# Minibinder variants against a DUF2007 domain-containing protein

The target is a DUF2007 domain-containing protein from Pelagibacterium.

Target sequence: MTDYETILYVERESVARLMVTALRAHGFTPREIADGGLPGIGTGLTGKGLAIAVPTHEARDAQPLAEALLKDMIAR

Starting binder sequence: SRRYRRLLAENARLRRLAERRRGRLSAENRRIIAAIHRLVDLAVALVEAAGGPPSARTLDIIALLLSILSDVVNDQ

Computed backbone of the complex, before any changes:
Amino acid sequence: MTDYETILYVERESVARLMVTALRAHGFTPREIADGGLPGIGTGLTGKGLAIAVPTHEARDAQPLAEALLKDMIAR
Amino acid sequence: SRRYRRLLAENARLRRLAERRRGRLSAENRRIIAAIHRLVDLAVALVEAAGGPPSARTLDIIALLLSILSDVVNDQ
């Protein structure tokens, strides 16, 4: 049984897929982003965007990396 | 490695396509594409520095990055 913890939200599926791929490259096991999603999942349910989640035991190390990667990859 | 060479060729093809479509891509999509280019370049540099055949995991990561790149370039 694996408990997942959301570590950040992103608005676009392409950014979510990129983040998941980058986290996997760094040895984490993020939850897969559902392609097309189930009705009411993702941005439609929360208004916060697509959730990037990792197992709870990975969250402490994954969260600062994910935030840094987001800032560096999608600079505004 | 035959798969690695195919992925490098696909990367080159997608870079040329992204350049041809630059004027039609949104600023956000151009930033996402640039981030993908950086991640692919890093992965390639690591493969070349290692000097041996790349692992299946590394090839899977490159393939996923290129799949995302293709979707972003062709979706705009």

All structures and binding changes here are computed predictions, and none is confirmed by measurement.

## The binder's second and third helices

Step 1. What do lysines in place of the binder's Arg31 and Ile61 do to its affinity for the target?

Result: They lower predicted affinity relative to the starting design. The first mutation keeps a positive charge on helix 2, while the second puts one at a hydrophobic position on helix 3. Neither design has a reliable placement on the target, so contacts cannot explain the drop.

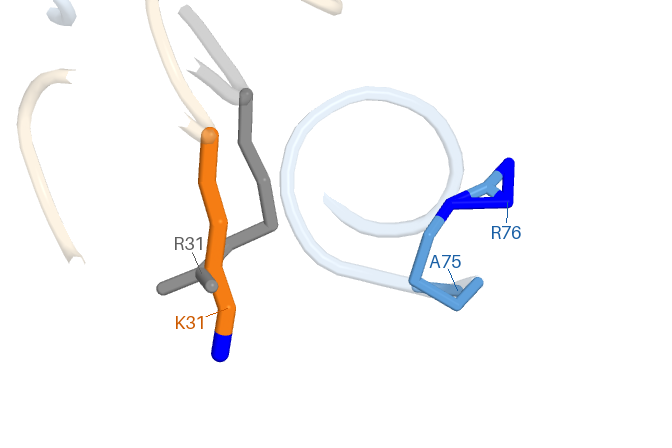
Lysine in place of Arg31, with the old side chain gray, the new one orange, and target residues Ala75 and Arg76 blue. Dashes in these pictures mark polar contacts in a single prediction; only those that persist from model to model count as bonds in the text.

Step 2. Could methionine in place of Glu28, with serine in place of Asp71, strengthen binding?

Result: No, binding is predicted to weaken. Helices 2 and 3 each lose a negative charge, which may matter near the target's arginines, but the pose is uncertain and the two effects cannot be separated.

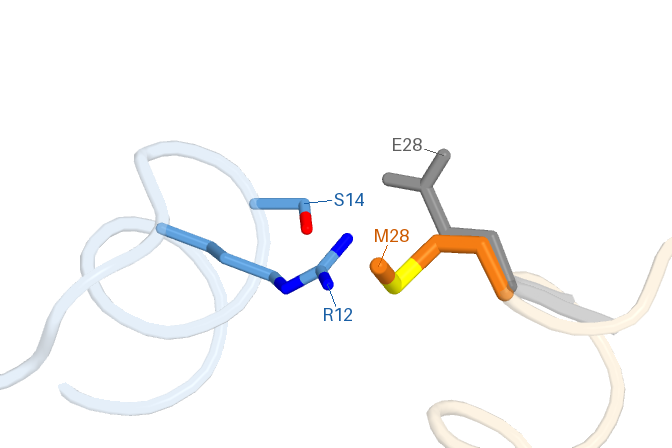
Methionine in place of Glu28, with the old binder laid onto the new pose, near target Arg12 and Ser14.

Step 3. What is the call on histidine in place of Asp71: keep, cut or indifferent?

Result: Cut; predicted binding worsens. This mutation removes the helix 3 charge on its own, suggesting that the acid is useful, though there is no dependable pose to show how.

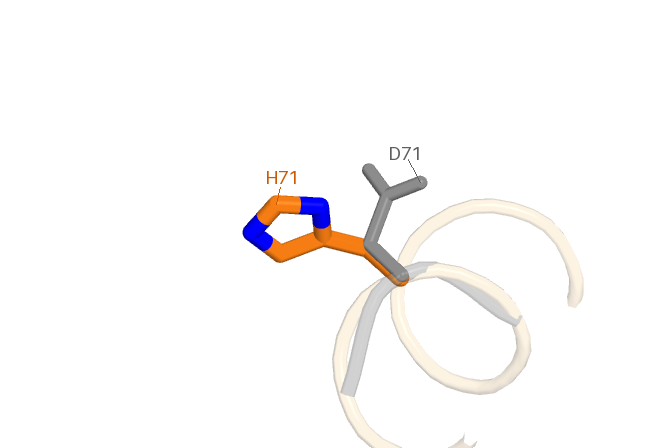
Histidine in place of Asp71, with the old binder laid onto the new pose and no target residue close enough to draw.

Step 4. With tyrosine in place of Ile68, does binding go down?

Result: Yes, it is predicted to fall. A branched hydrophobic side chain on helix 3 becomes a larger ring with a polar tip. Poor fit is possible, but the binder's position remains unresolved.

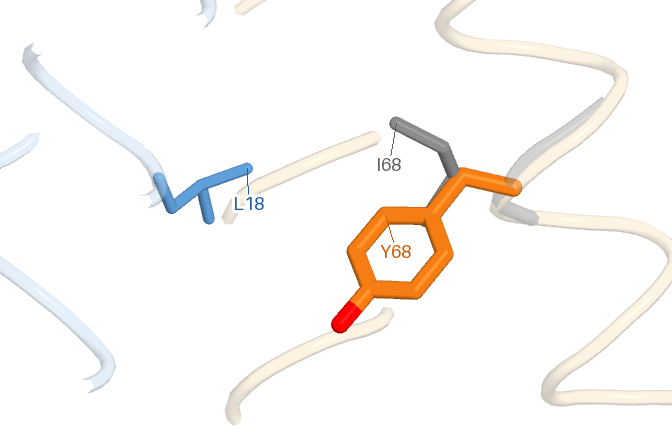
Tyrosine in place of Ile68, with the old binder laid onto the new pose, beside target Leu18.

Step 5. Does tyrosine in place of Arg57 make a better, worse or equivalent binder?

Result: About equivalent in predicted binding, so the mutation is not carried forward. Exchanging a positive charge for an aromatic ring on helix 3 leaves the binder still without a clear placement.

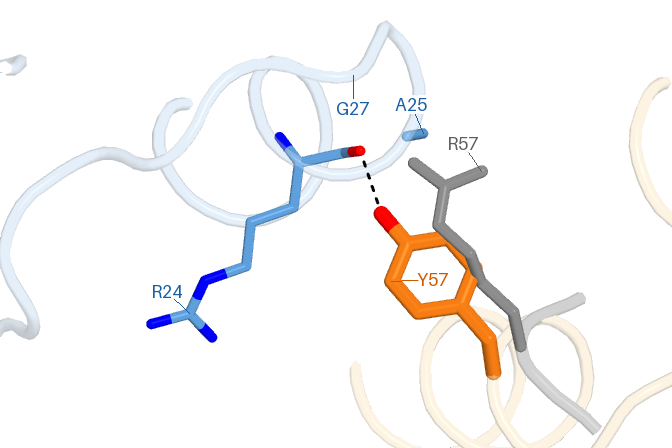
Tyrosine in place of Arg57, with target Arg24, Ala25 and Gly27.

Step 6. Is tryptophan in place of Arg57, with valine in place of Ile61, enhancing, neutral or detrimental?

Result: Detrimental to predicted affinity. Helix 3 gains a bulky ring at one position and loses a little hydrophobic surface a turn away. No trustworthy contacts show which mutation matters.

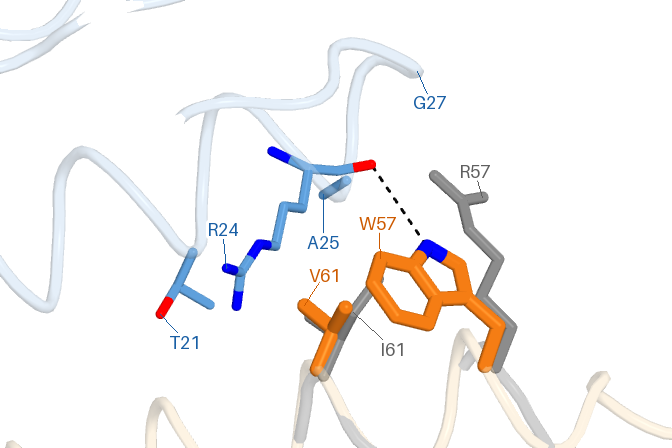
Tryptophan in place of Arg57 and valine in place of Ile61, with target Thr21, Arg24, Ala25 and Gly27.

## The middle of helix 2

Step 7. What does lysine in place of Ala35 do to affinity?

Result: It lowers computed affinity, and the start remains the best design so far. A small nonpolar side chain becomes long and charged. That would be costly against a hydrophobic surface, although the pose is too uncertain to confirm this reason.

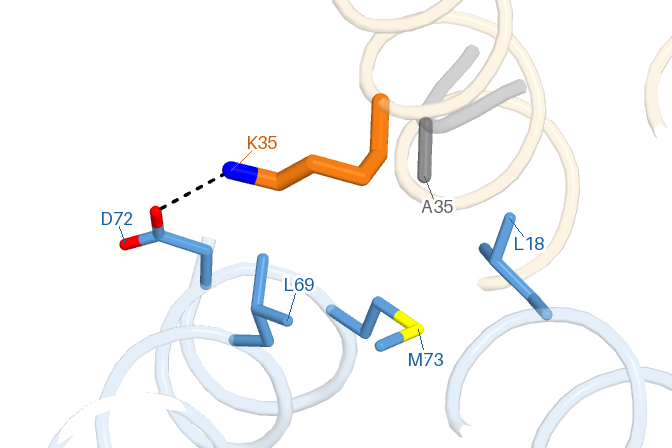
Lysine in place of Ala35, with target Leu18, Leu69, Asp72 and Met73.

Step 8. Could methionine in place of Leu39, with glutamate in place of Leu42, boost binding?

Result: Yes, predicted binding improves greatly, and this becomes the best design so far. The binder now takes a well-defined pose. Its Met39 rests against target Leu18 and Ala22, while its Glu42 makes no lasting contact with the target.

Flexible, unbranched methionine may fit this hydrophobic patch better than leucine, and glutamate may suit a position left in water. The mutations arrive together, so neither can take sole credit. Both are carried forward.

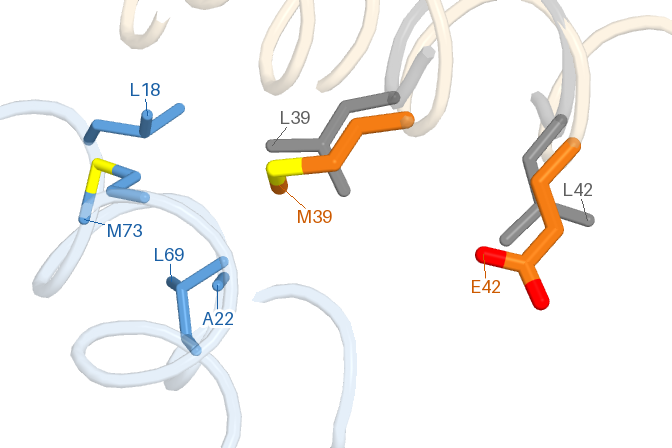
Methionine in place of Leu39 and glutamate in place of Leu42, with target Leu18, Ala22, Leu69 and Met73.

## Around the target's Val15, Arg17 and Leu18

Step 9. Threonine in place of Ser67: keep, cut or indifferent?

Result: Cut; predicted binding is far worse than for the best design so far. Ser67 on binder helix 3 hydrogen-bonds to target Arg17, and the variant has no reliable pose. Threonine keeps the hydroxyl, so its extra methyl may crowd the site or turn that group away.

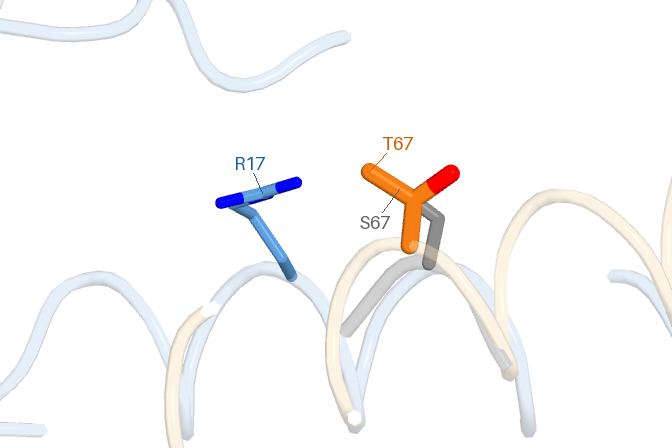
Threonine in place of Ser67, beside target Arg17.

Step 10. Does binding fall with tryptophan in place of Ile36?

Result: Yes, predicted binding falls sharply. Ile36 on binder helix 2 sits against target Leu18, and with tryptophan the placement becomes uncertain. The double ring is probably too large for the space that isoleucine fills.

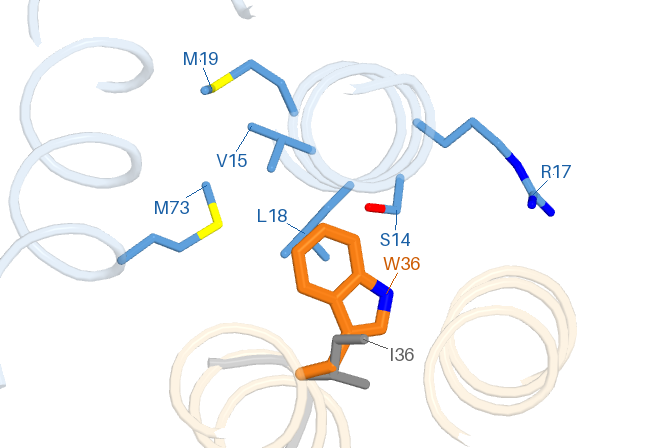
Tryptophan in place of Ile36, laid onto the earlier design's pose, with target residues including Ser14, Val15 and Leu18.

Step 11. Is the binder better, worse or equivalent with tyrosine in place of Asp71?

Result: Far worse, by prediction. The binder's Asp71 forms a salt bridge with target Arg17, which neutral tyrosine cannot replace, and the defined pose is lost. Together with the histidine in step 3, this suggests that the position needs its negative charge.

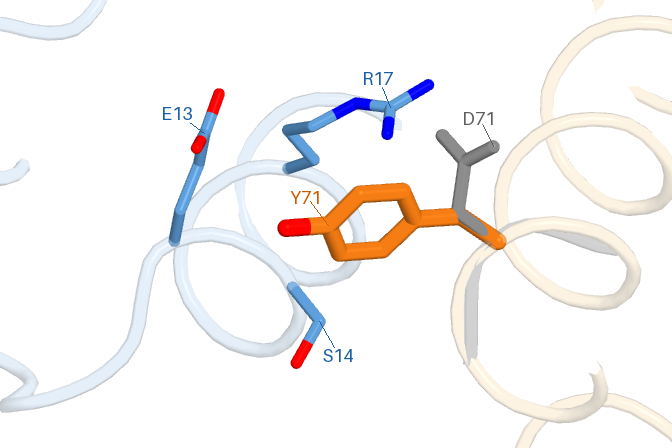
Tyrosine in place of Asp71, laid onto the earlier design's pose, with target Glu13, Ser14 and Arg17.

Step 12. How does threonine in place of Ile32 rate: enhancing, neutral or detrimental?

Result: Strongly detrimental to modelled affinity. Ile32 on binder helix 2 presses against target Val15, whereas the variant finds no convincing placement. Threonine is similarly branched but smaller and polar, so it probably covers that hydrophobic surface poorly.

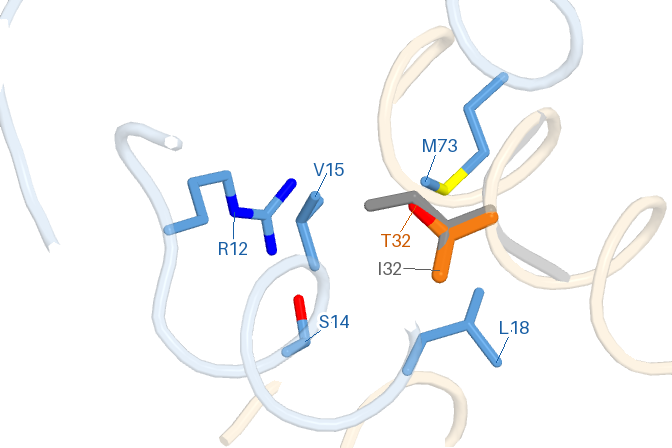
Threonine in place of Ile32, laid onto the earlier design's pose, with target residues including Val15, Leu18 and Met73.

Step 13. What does valine in place of Ala35 do to affinity?

Result: It raises predicted affinity, giving a new best design so far. Ala35 on binder helix 2 touches target Met73. Valine keeps that contact and also reaches target Leu18 and Asp72, while the binder's Ile32 now meets Met73 too.

A little more nonpolar bulk seems to fill spare room. A largely hydrophobic setting would also explain why lysine fares badly here in step 7.

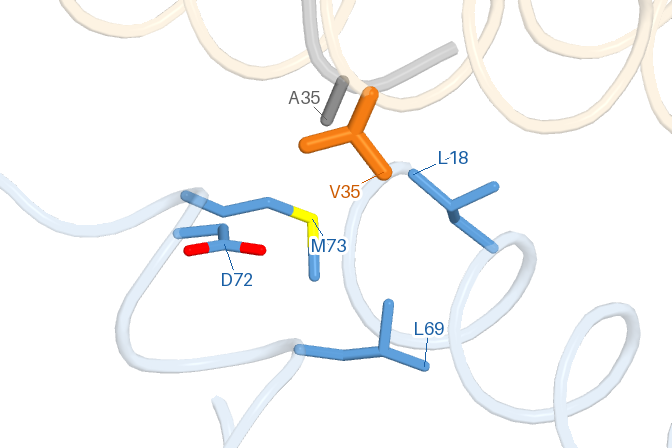
Valine in place of Ala35, with target Leu18, Leu69, Asp72 and Met73.

Step 14. Could glutamine in place of Ser67, with alanine in place of the binder's Val72, tighten binding?

Result: No, binding is expected to weaken greatly. Before these helix 3 mutations, Ser67 hydrogen-bonds to target Arg17 and Val72 only grazes target Ser14; afterward the pose is unreliable. Step 9 makes the loss of serine a plausible cause, but the alanine is not tested separately.

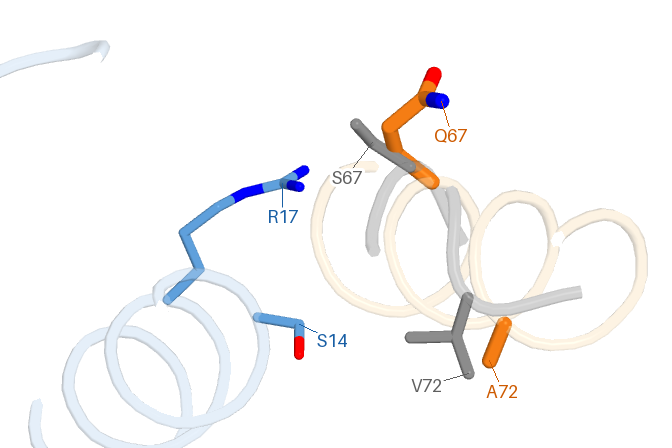
Glutamine in place of Ser67 and alanine in place of Val72, with target Ser14 and Arg17.

Step 15. What is the call on glutamate in place of Leu64: keep, cut or indifferent?

Result: Keep; predicted binding improves, and this is now the best design so far. Leu64 on binder helix 3 only brushes target Thr21 and Arg24. Glutamate lies against Thr21 and forms a salt bridge with target Arg17.

The gain probably comes from exchanging an underused hydrophobic side chain for a charge that complements the arginine, which the binder's Ser67 and Asp71 also engage.

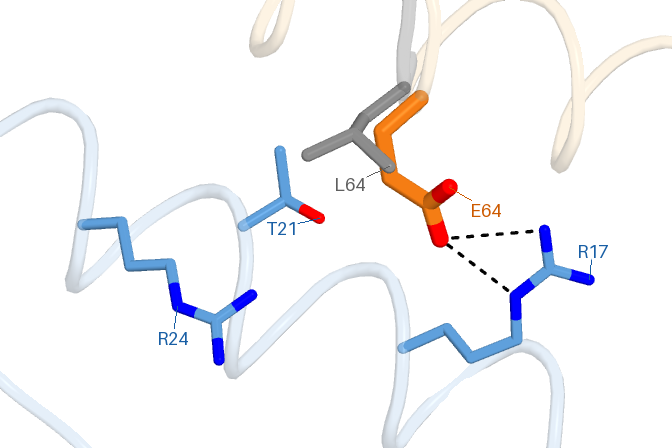
Glutamate in place of Leu64, with target Arg17, Thr21 and Arg24.

## Along the length of helix 2

Step 16. With arginine in place of Ile32, does binding go down?

Result: Yes, computed binding drops steeply. The binder's Ile32 contacts target Val15 and Met73, and with arginine no dependable pose remains. Both a small polar replacement and a long charged one do poorly, which points to a need for hydrophobic packing here.

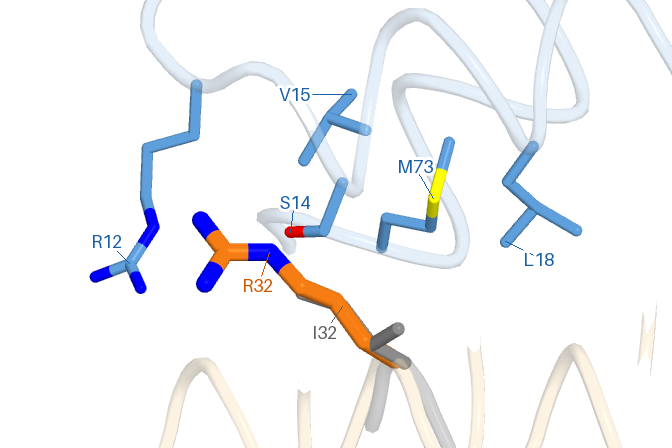
Arginine in place of Ile32, with target residues including Arg12, Val15 and Met73.

Step 17. Does glutamine in place of Glu28 give a better, worse or equivalent binder?

Result: Roughly equivalent in predicted binding, so Glu28 stays. Its packing and salt bridge with target Arg12 give way to a hydrogen bond from glutamine. The binder's Arg31 moves its hydrogen bond from the backbone of target Met73 to that of Asp72, and the binder's Met39 loses contact with target Leu18. A neutral polar partner for Arg12 appears to be enough.

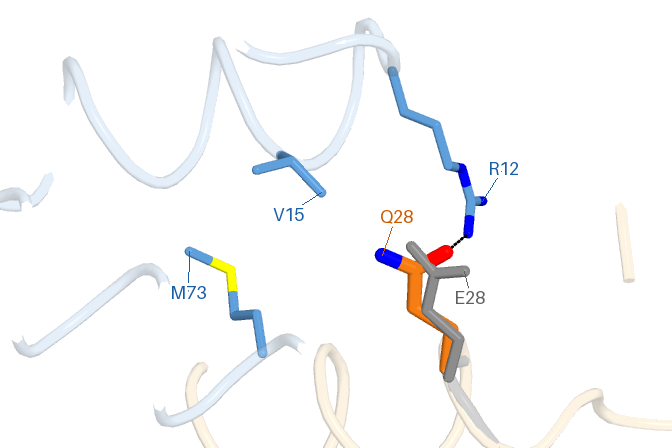
Glutamine in place of Glu28, with target Arg12, Val15 and Met73.

Step 18. Is valine in place of Ala43, with arginine in place of Leu46, enhancing, neutral or detrimental?

Result: Neutral; predicted affinity stays about level, and neither mutation is carried forward. These helix 2 positions have no consistent contact with the target before or after, which probably explains their tolerance.

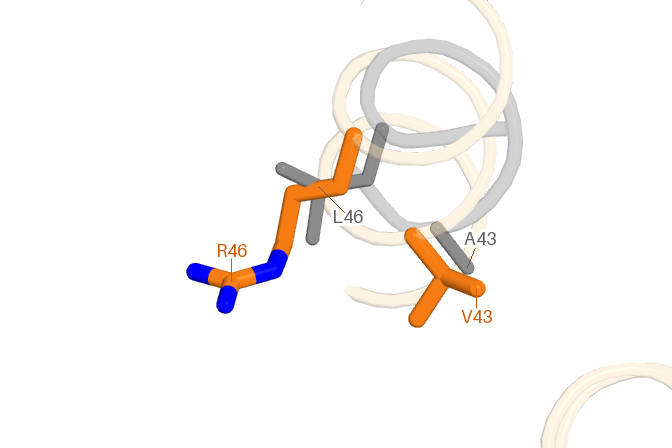
Valine in place of Ala43 and arginine in place of Leu46, with no target residue close enough to draw.

Step 19. What does tyrosine in place of Ile36 do to affinity?

Result: It greatly lowers predicted affinity, so Ile36 stays. Tyrosine still touches target Leu18 and adds hydrogen bonds to the target backbone at Ser14 and Leu18. However, the binder's Met39 and Ile68 both lose their packing against Leu18.

As with tryptophan in step 10, the ring may be too bulky. The new hydrogen bonds apparently do not make up for disturbing the surrounding hydrophobic fit.

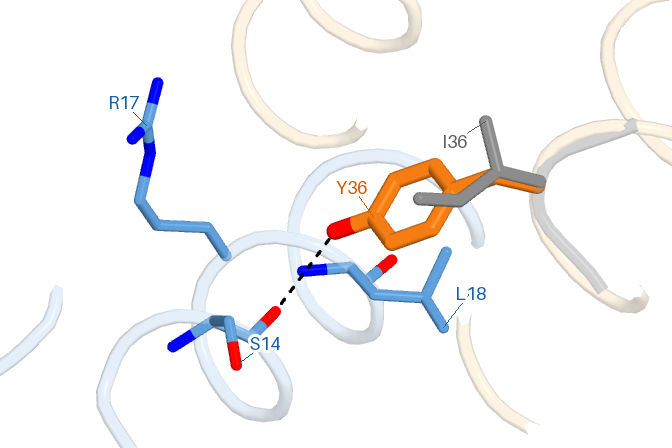
Tyrosine in place of Ile36, with target Ser14, Arg17 and Leu18.

## The whole interface

The best design overall is the one from step 15, with a confidently modelled interface and far better predicted binding than the start. It carries valine in place of Ala35, methionine in place of Leu39, and glutamates in place of Leu42 and Leu64.

Final binder sequence: SRRYRRLLAENARLRRLAERRRGRLSAENRRIIAVIHRMVDEAVALVEAAGGPPSARTLDIIAELLSILSDVVNDQ

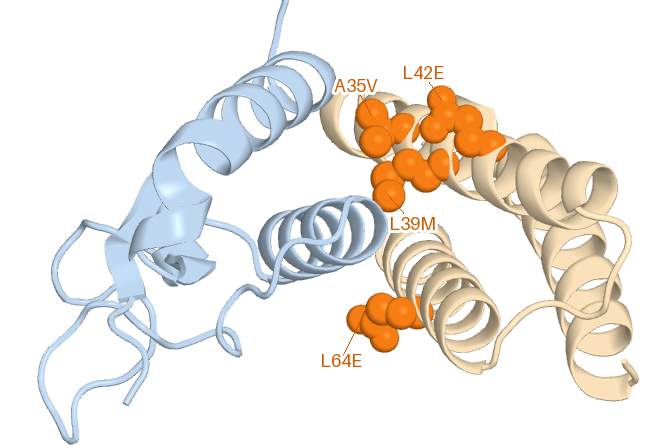
The final complex, with the target pale blue, the binder pale orange, and side chains that differ from the start as orange spheres.

What does this target want from a binder?

The predictions favor a closely fitted hydrophobic center. The binder's Ile32, Val35, Ile36 and Met39 on helix 2, with Ile68 on helix 3, cover the target's Val15, Leu18, Ala22 and Met73. Nonpolar side chains of moderate size suit this patch, though the evidence for Met39 comes paired with Glu42. Farther along, the binder's Ile61 and Leu65 meet target Ala25 and Thr21, respectively.

They also favor acidic and small polar partners around target Arg17: glutamate at binder position 64, serine at 67 and aspartate at 71. Elsewhere, the binder's Glu28 and Asn29 engage target Arg12, with glutamine serving about as well at 28. The binder's Arg38 pairs with target Asp72, and its Arg31 and Arg57 hydrogen-bond to the target backbone, although no step isolates the worth of those contacts.

The predictions disfavor aromatic rings at binder positions 36 and 68, polar or charged residues at 32, lysine at 35, larger replacements for Ser67, and loss of the acid at 71. Above all, they favor adding polar contacts only where the packing around target Leu18 stays intact.